An arginine on a strand, with aspartates on the loops around it, was the most distinctive residue of this site on a glycosyl hydrolase family 13 catalytic domain-containing protein from saccharomyceta. The binder was a 113-residue nanobody. All structures and binding outcomes here came from prediction, and none was measured.

Target sequence: MTPPDSNYTTKKWWKEAIVYQIYPASFKSSKIGKDADGWGDVNGIIEKVPYLKNLGVDIIWLSPIYKSPQKDMGYDIANYKFIDPRYGTLSDVDHLIKALKDHGMKLMMDLVVNHTSDQHDWFLESAKSKCSPKRNWYIWKPPKGFDSTGKPVPPNNWAQILGDARSAWTWHEGTQEFYLTLFSPEQVDLNWENPELVSAVYDVMEFWLRRGVAGFRMDVINLISKDQSFPDAPILDPNSKYQPGEKFYTNGPRFHEFMHGIYDNVLSK

Starting nanobody: QVQLQESGGGLVQPGGSLRLSCAASGTDIRFNRMGWYRQAPGKERELVASIFGDRYTAYAESVEGRFTISRDNVKNTLYLQMNSLKPEDTAMYYCRDYLTNSWGQGTQVTVSS

Predicted complex (target, then binder):
Amino acid sequence: MTPPDSNYTTKKWWKEAIVYQIYPASFKSSKIGKDADGWGDVNGIIEKVPYLKNLGVDIIWLSPIYKSPQKDMGYDIANYKFIDPRYGTLSDVDHLIKALKDHGMKLMMDLVVNHTSDQHDWFLESAKSKCSPKRNWYIWKPPKGFDSTGKPVPPNNWAQILGDARSAWTWHEGTQEFYLTLFSPEQVDLNWENPELVSAVYDVMEFWLRRGVAGFRMDVINLISKDQSFPDAPILDPNSKYQPGEKFYTNGPRFHEFMHGIYDNVLSK
Amino acid sequence: QVQLQESGGGLVQPGGSLRLSCAASGTDIRFNRMGWYRQAPGKERELVASIFGDRYTAYAESVEGRFTISRDNVKNTLYLQMNSLKPEDTAMYYCRDYLTNSWGQGTQVTVSS
């Protein structure tokens, strides 16, 4: 038995904590009759809090409920501080947090900060011009050149992580540069090398912590530090035009520095 | 040093099932893109299924609906559940870690009556 200590009961608690992941869209809907749309929502989760308590659940991990075009099941976030209307409102989340607390439970939100939706206001501003104050919040590179048909050539040969047939770089006609999209053309990688972007991420985390969120599950966080030379990947799949580039953007040189920064500037407070 | 060790292959009749395992050491498969490939005699190695993170999977058209890729993060082990096996699924099956471009030794799957 660990010694009873008023300063350390949380250590014993978290060692044995049961985390239950909820995929809000498929869990429980509070919408009935003509209002039913087949989607679960936050109020549906609230209705099940007593059930989850009786199961022995200590922590609810919610998959993303932020405003999103839903190109990647909510992981393509268009606004970190708004709730997608099909799931509910900020007030509904406040009620969920209170209901969980009343049952001795905690809320953990899913946080996606390697990339945003291409419909996020940050990206819309970044894409306005090369002189935008947010240009360097995302990763932009000029084309390597133009091919014999006049099409722009991406800065390197990296493939998207999913579906090896596509370049990781998406062309922006309006500013004549490519932007990095490791997952899909609709999900744009953020530039963690920019301290202003990093500060904006801290602000997002603080917003939710102030509302009573107990922590975050951080999606694909080991991709946030990338090799800044953006080198061509070795030819490993000879039948593919684009190659796996994982060694250049996974567990990158500043990854631990960025994680330490999150701890020092947000989580330690 | 990354090591990948496949197991679970064998001889099975058409329509049968097998579950392949790939035990990983020296790498944490929770965060890496991982894949299953297969190579039939006289053919090129082909992608069968891949997984990245906890929700991204992709399948070759020839196996979609029949095969399921998954992993056990506690055991650091990748799986391929193969149902409704057909003779054309006969091949050596390999596990791949994309981050390090590491491959296992392979496990043989043979589907014949």

Numbering runs sequentially along each chain rather than by an antibody scheme. Edited residues are always the binder's, and the residues they touch are the target's. Each mutant was built on and compared with the template, the best design up to then.

The first mutant, Asn101His, replaced a CDR3 residue that rested against Leu236. Predicted binding was weaker. The histidine kept that contact and also reached Lys247, so a polar ring may have been a poor match for these neighbours.

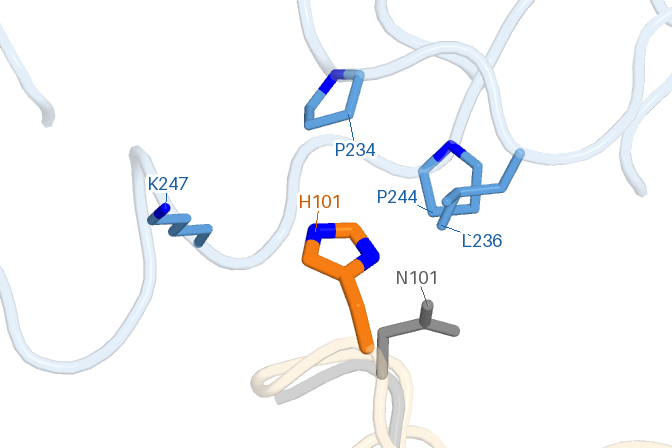
Asn101His near target Leu236 and Lys247, with the old side chain gray, the new one orange and target residues blue. Dashes in these pictures mark polar contacts in a single prediction; only those that persist from model to model count as bonds in the text.

Asn32His altered a CDR1 residue with no lasting target contact. Computed binding went down sharply, and no reliable pose emerged. Contacts did not explain this, though the asparagine may have helped shape its loop.

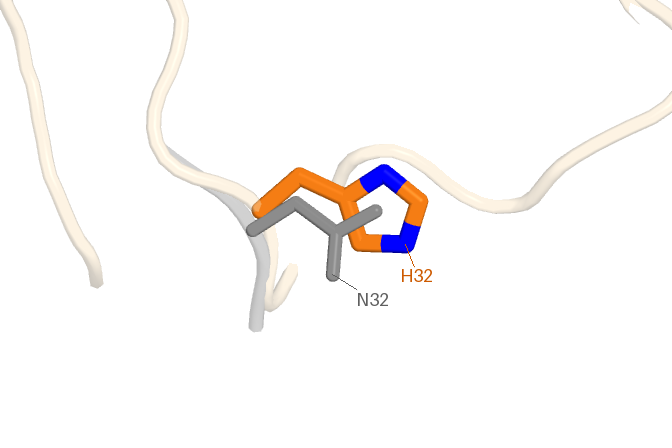
Asn32His, with no target residue near enough to draw.

Next door, Phe31His replaced a ring that only grazed Asn222. The predicted effect was strongly negative, and the complex could not be placed with confidence. So light a contact suggested that the phenylalanine mattered more to CDR1's own structure.

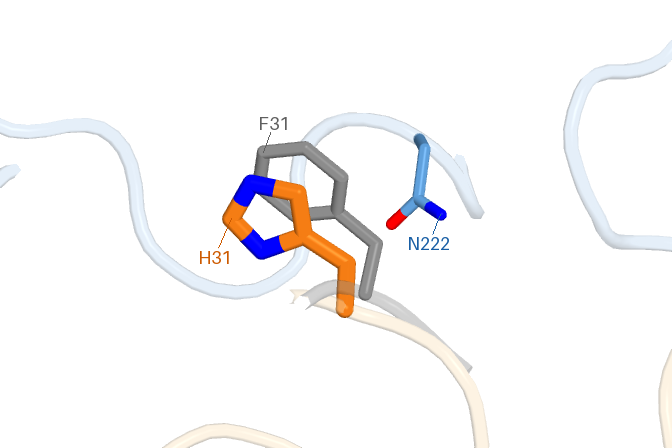
Phe31His beside target Asn222.

Arg96Val removed a CDR3 salt bridge to Asp237. It was predicted to boost binding and became the template. Val96 packed against Leu236, as now did the binder's Tyr98 and Trp103. In CDR2, Arg55 lost its salt bridge to target Asp72, while Asp54 no longer sat close to the like-charged target Asp219. Burying the leucine was probably worth more than the ion pairs, which gain little when exposed to water.

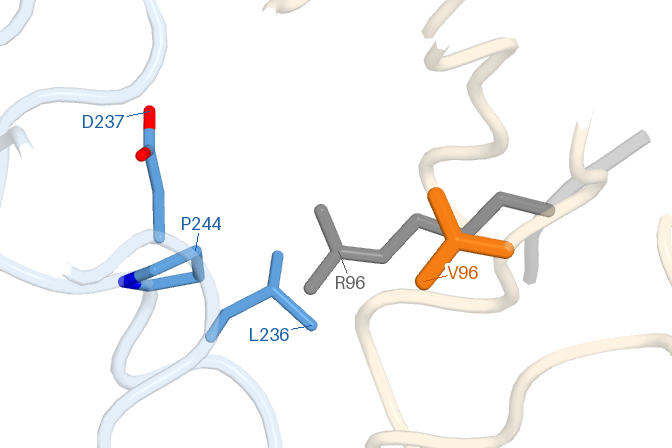
Arg96Val with target Leu236, Asp237 and Pro244.

Arg33Asn shortened a CDR1 residue that lay against Ile161 and formed a salt bridge with Glu246. Predicted binding was much weaker, with no dependable pose. In this template, the arginine's reach or charge apparently helped hold the loop on the target.

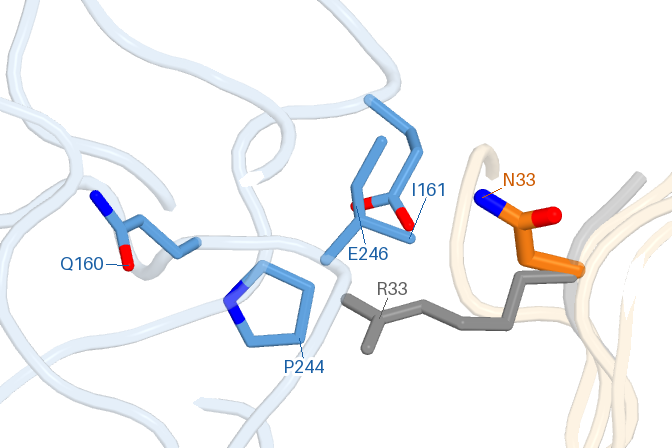
Arg33Asn, overlaid on the earlier pose, near target Ile161 and Glu246.

Ser50Asn, at a CDR2 position without steady contacts, came with Asn101Ile, at the position touching Leu236. Computed binding went up, and both edits were carried forward. Asn50 still had no regular partner, while Ile101 stayed on Leu236 and the binder's framework Tyr37 joined it there. A more hydrophobic pocket for the leucine was a plausible cause, but the edits were not separated.

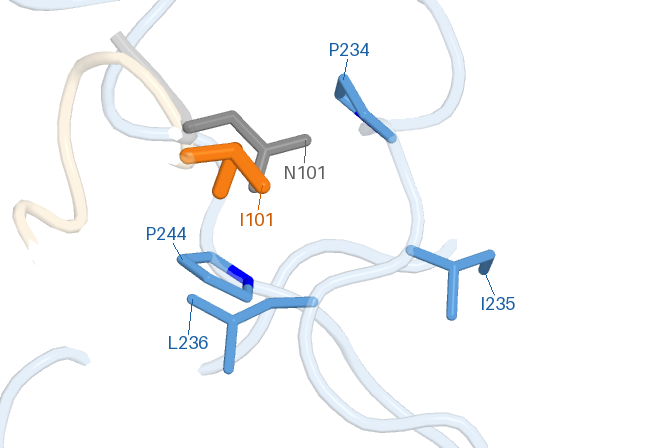
Asn101Ile among target Pro234, Ile235, Leu236 and Pro244.

Arg55Ser and Tyr56Lys changed CDR2 together. The arginine had touched Met73 and Tyr75 and paired with Asp219, close to the like-charged Arg217. The tyrosine had hydrogen-bonded to Asp72 and packed against it, Leu162 and Phe183. The pair was predicted to diminish binding greatly, and no convincing pose remained. Giving up both the ion pair and the aromatic packing probably cost too much.

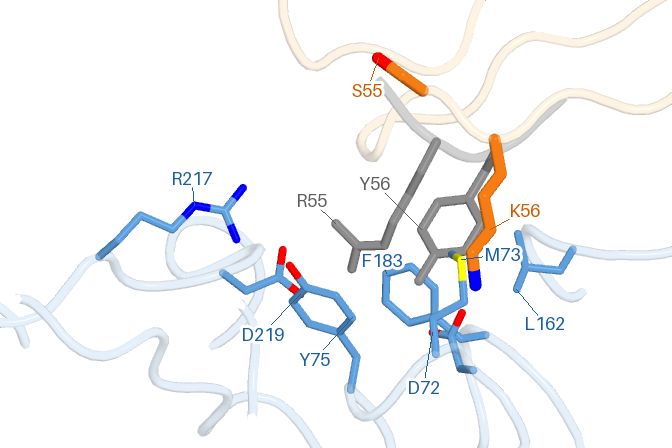
Arg55Ser and Tyr56Lys, overlaid on the earlier pose, near target Asp72, Tyr75, Phe183 and Asp219.

Arg55His changed that same arginine, while Ile101Asn restored the original residue against Leu236. The predicted effect was negative. His55 kept Met73 and Tyr75 but made no salt bridge, the binder's Tyr56 lost Phe183, and Asn101 still touched Leu236. Either the missing charge or the more polar cover on the leucine could have been responsible.

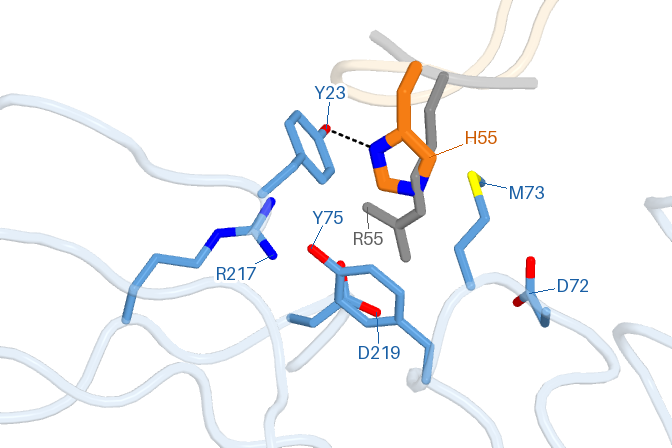
Arg55His near target Met73, Tyr75 and Asp219.

Ala58Ser, Tyr98Phe and Ile101Asn were tried together. The alanine had no steady partner, the tyrosine lay on Leu236 and Pro244, and the isoleucine on Leu236. Computed binding fell steeply. Yet both CDR3 positions kept their partners, Ser58 reached Leu162, and the binder's Arg55 and Tyr56 gained polar bonds to Asp72 and Asp219, respectively. The contacts did not account for the drop, although polar side chains beside two target leucines may have contributed.

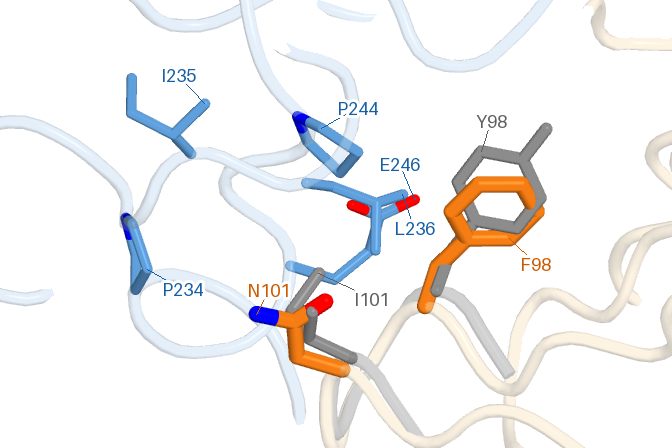
Tyr98Phe and Ile101Asn around target Leu236 and Pro244.

Another mutant combined Arg33Asn, Thr57Ile and Tyr98Phe. Arg33 had held Ile161, including its backbone, and Glu246; Thr57 had no steady contact; Tyr98 had covered Leu236 and Pro244. Predicted binding was stronger, and all three edits entered the template. Asn33 hydrogen-bonded to the Ile161 backbone and Glu246, Ile57 brushed Leu162, and Phe98 kept the tyrosine's partners.

Elsewhere, the binder's Asn50 now bonded to the Ile161 backbone and packed on Leu162, and its Leu47 met Gly163. Arg55 moved away from target Arg217 and Asp219, and Tyr56 lost its bond to Asp72. Since Arg33Asn alone had lost the pose in an earlier template, it probably depended on its company, perhaps Asn50 sharing the hold on this loop.

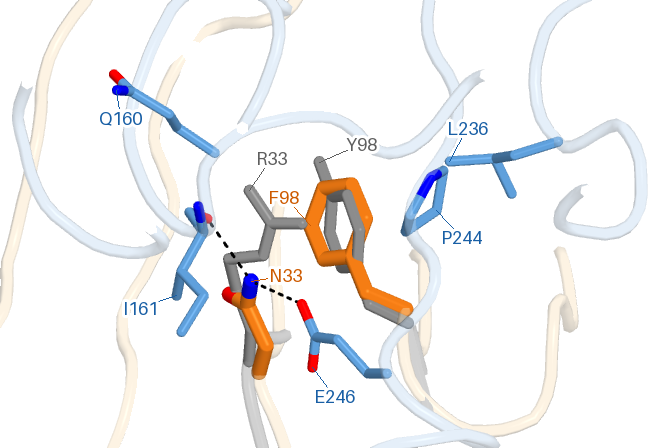
Arg33Asn and Tyr98Phe with target Ile161, Glu246, Leu236 and Pro244.

Arg55Lys changed a residue now paired with Asp72 and resting on Tyr75, while Leu99Ala trimmed one spanning Glu246, Lys247 and Thr250. Together they had a strongly negative predicted effect. Lys55 kept only Tyr75 and Ala99 only Thr250. The binder's Tyr37, Leu47 and Asn50 also lost packing, which new contacts elsewhere did not appear to offset. Both replacements may have fitted less well, and retaining a positive charge did not retain the salt bridge.

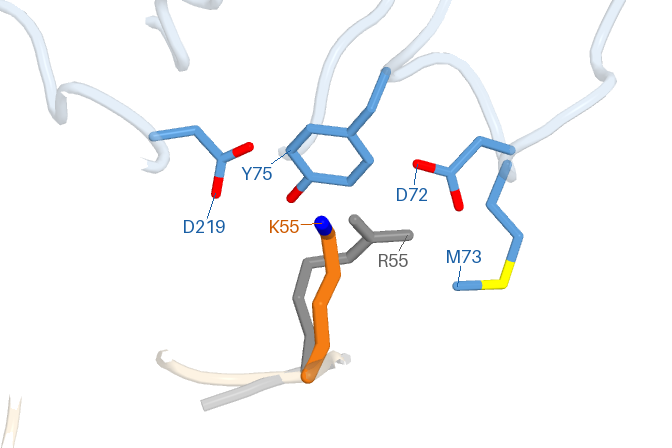
Arg55Lys near target Asp72, Tyr75 and Asp219.

Phe98Leu removed the ring lying on Leu236 and Pro244. Computed binding dropped a long way, leaving no trustworthy pose. A flat aromatic face probably covered this patch better than a branched chain.

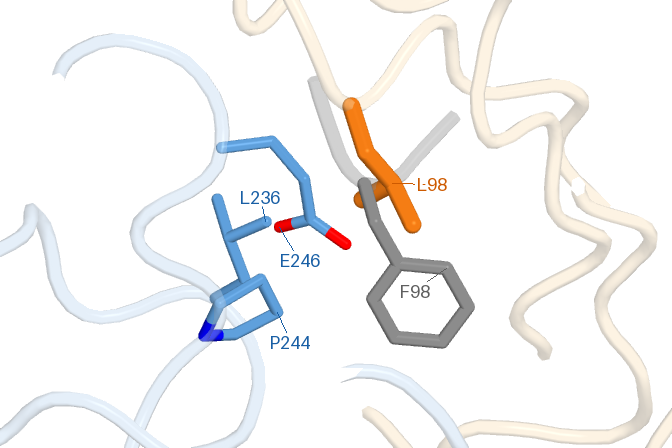
Phe98Leu beside target Leu236 and Pro244.

Asp54Ser replaced the CDR2 residue that formed a salt bridge with Arg217. The predicted effect was neutral, and the template stayed as it was. Serine hydrogen-bonded to the same arginine, suggesting that an uncharged polar partner sufficed.

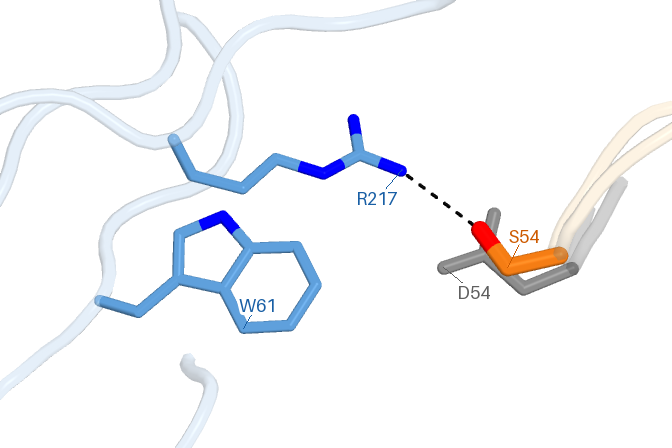
Asp54Ser with target Trp61 and Arg217.

Ile57Leu changed a side chain that just skimmed Leu162. Predicted binding was essentially unchanged, and the isoleucine was kept. Leucine made the same faint contact, so branching seemed to matter little at this edge.

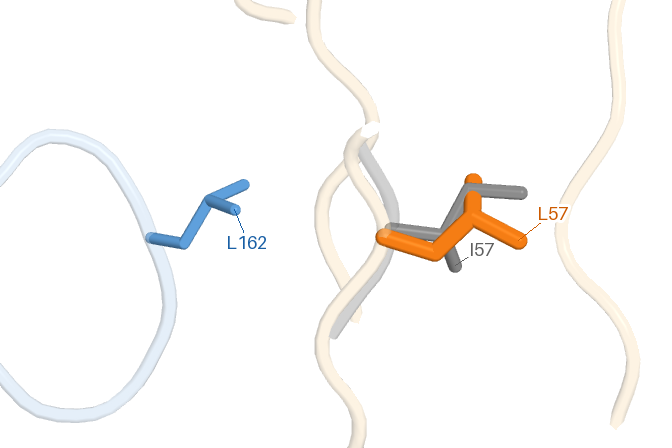
Ile57Leu beside target Leu162.

Asn33Tyr, Ala58Met and Phe98Trp enlarged the residues facing, in turn, Ile161 and Glu246, Leu162, and Leu236 and Pro244. The combination was predicted to diminish binding severely and gave no reliable pose. Crowding was a likely cause, though no single edit could be blamed.

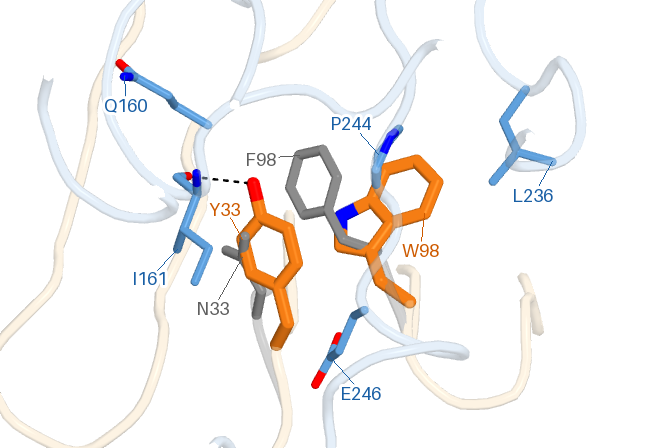
Asn33Tyr and Phe98Trp near target Ile161, Glu246, Leu236 and Pro244.

Leu99Val shortened the side chain lying across Glu246, Lys247 and Thr250. Computed binding went down. Like alanine before it, valine touched only Thr250, so leucine's length was probably needed to reach the other two.

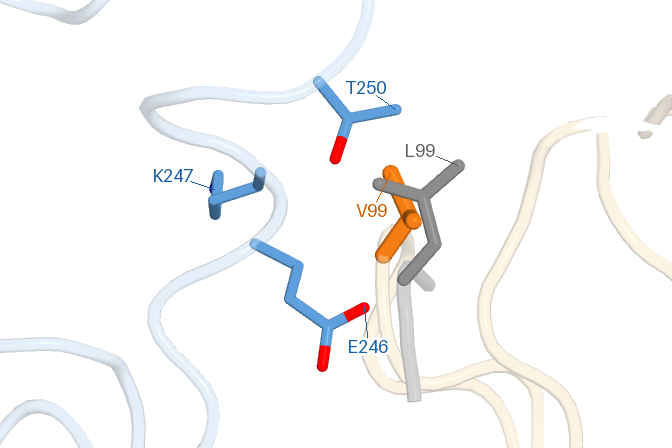
Leu99Val with target Glu246, Lys247 and Thr250.

Phe98Leu returned alongside Ile101Val. Both old residues had touched Leu236 and Pro244, and the isoleucine had also reached Pro234. Predicted binding was weaker. Leu98 kept both partners, while Val101 lost Pro244, consistent with smaller side chains covering the patch less fully. The contacts did not show why a pose survived here when Phe98Leu alone had lost it.

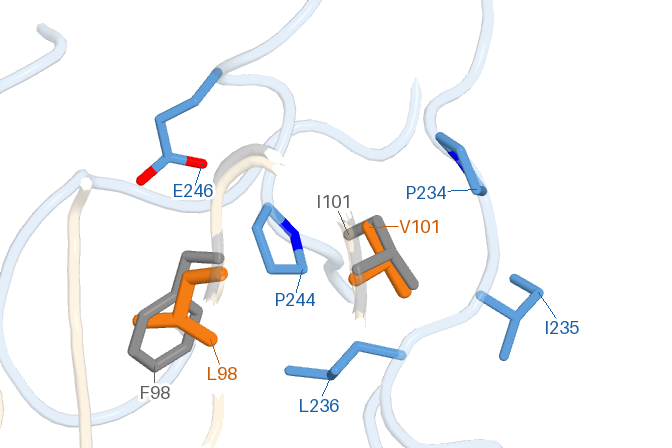
Phe98Leu and Ile101Val around target Pro234, Leu236 and Pro244.

The best design overall carried Arg33Asn, Ser50Asn, Thr57Ile, Arg96Val, Tyr98Phe and Asn101Ile. Its modelled interface was confident, and its predicted binding was much stronger than that of the starting nanobody.

Final nanobody: QVQLQESGGGLVQPGGSLRLSCAASGTDIRFNNMGWYRQAPGKERELVANIFGDRYIAYAESVEGRFTISRDNVKNTLYLQMNSLKPEDTAMYYCVDFLTISWGQGTQVTVSS

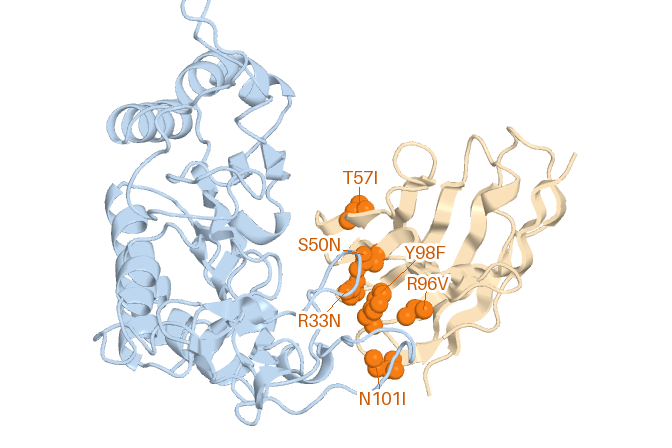
The final complex, with the target pale blue, the binder pale orange and side chains that differ from the start as orange spheres.

Above all, the predictions favored a hydrophobic enclosure for target Leu236 and the nearby prolines, built from the binder's Val96, Phe98 and Ile101 with framework Tyr37 and Trp103. They also favored a side chain as long as leucine at binder position 99, across target Glu246, Lys247 and Thr250. Along target Ile161 to Gly163, the best design used Asn33 and Asn50 for backbone hydrogen bonds, with its Phe52 and Tyr56 packed on target Phe183. Arginine remained the preferred residue at binder position 55, facing the target's aspartates and Tyr75, although it was never changed alone. Position 54 accepted aspartate or serine opposite target Arg217, and position 57 accepted isoleucine or leucine.

The predictions argued against histidine at binder positions 31, 32 or 101, against shrinking 98 or 99, and against enlarging 33, 58 and 98 at once. Asparagine at 33 was favored only together with the other edits that accompanied or preceded it.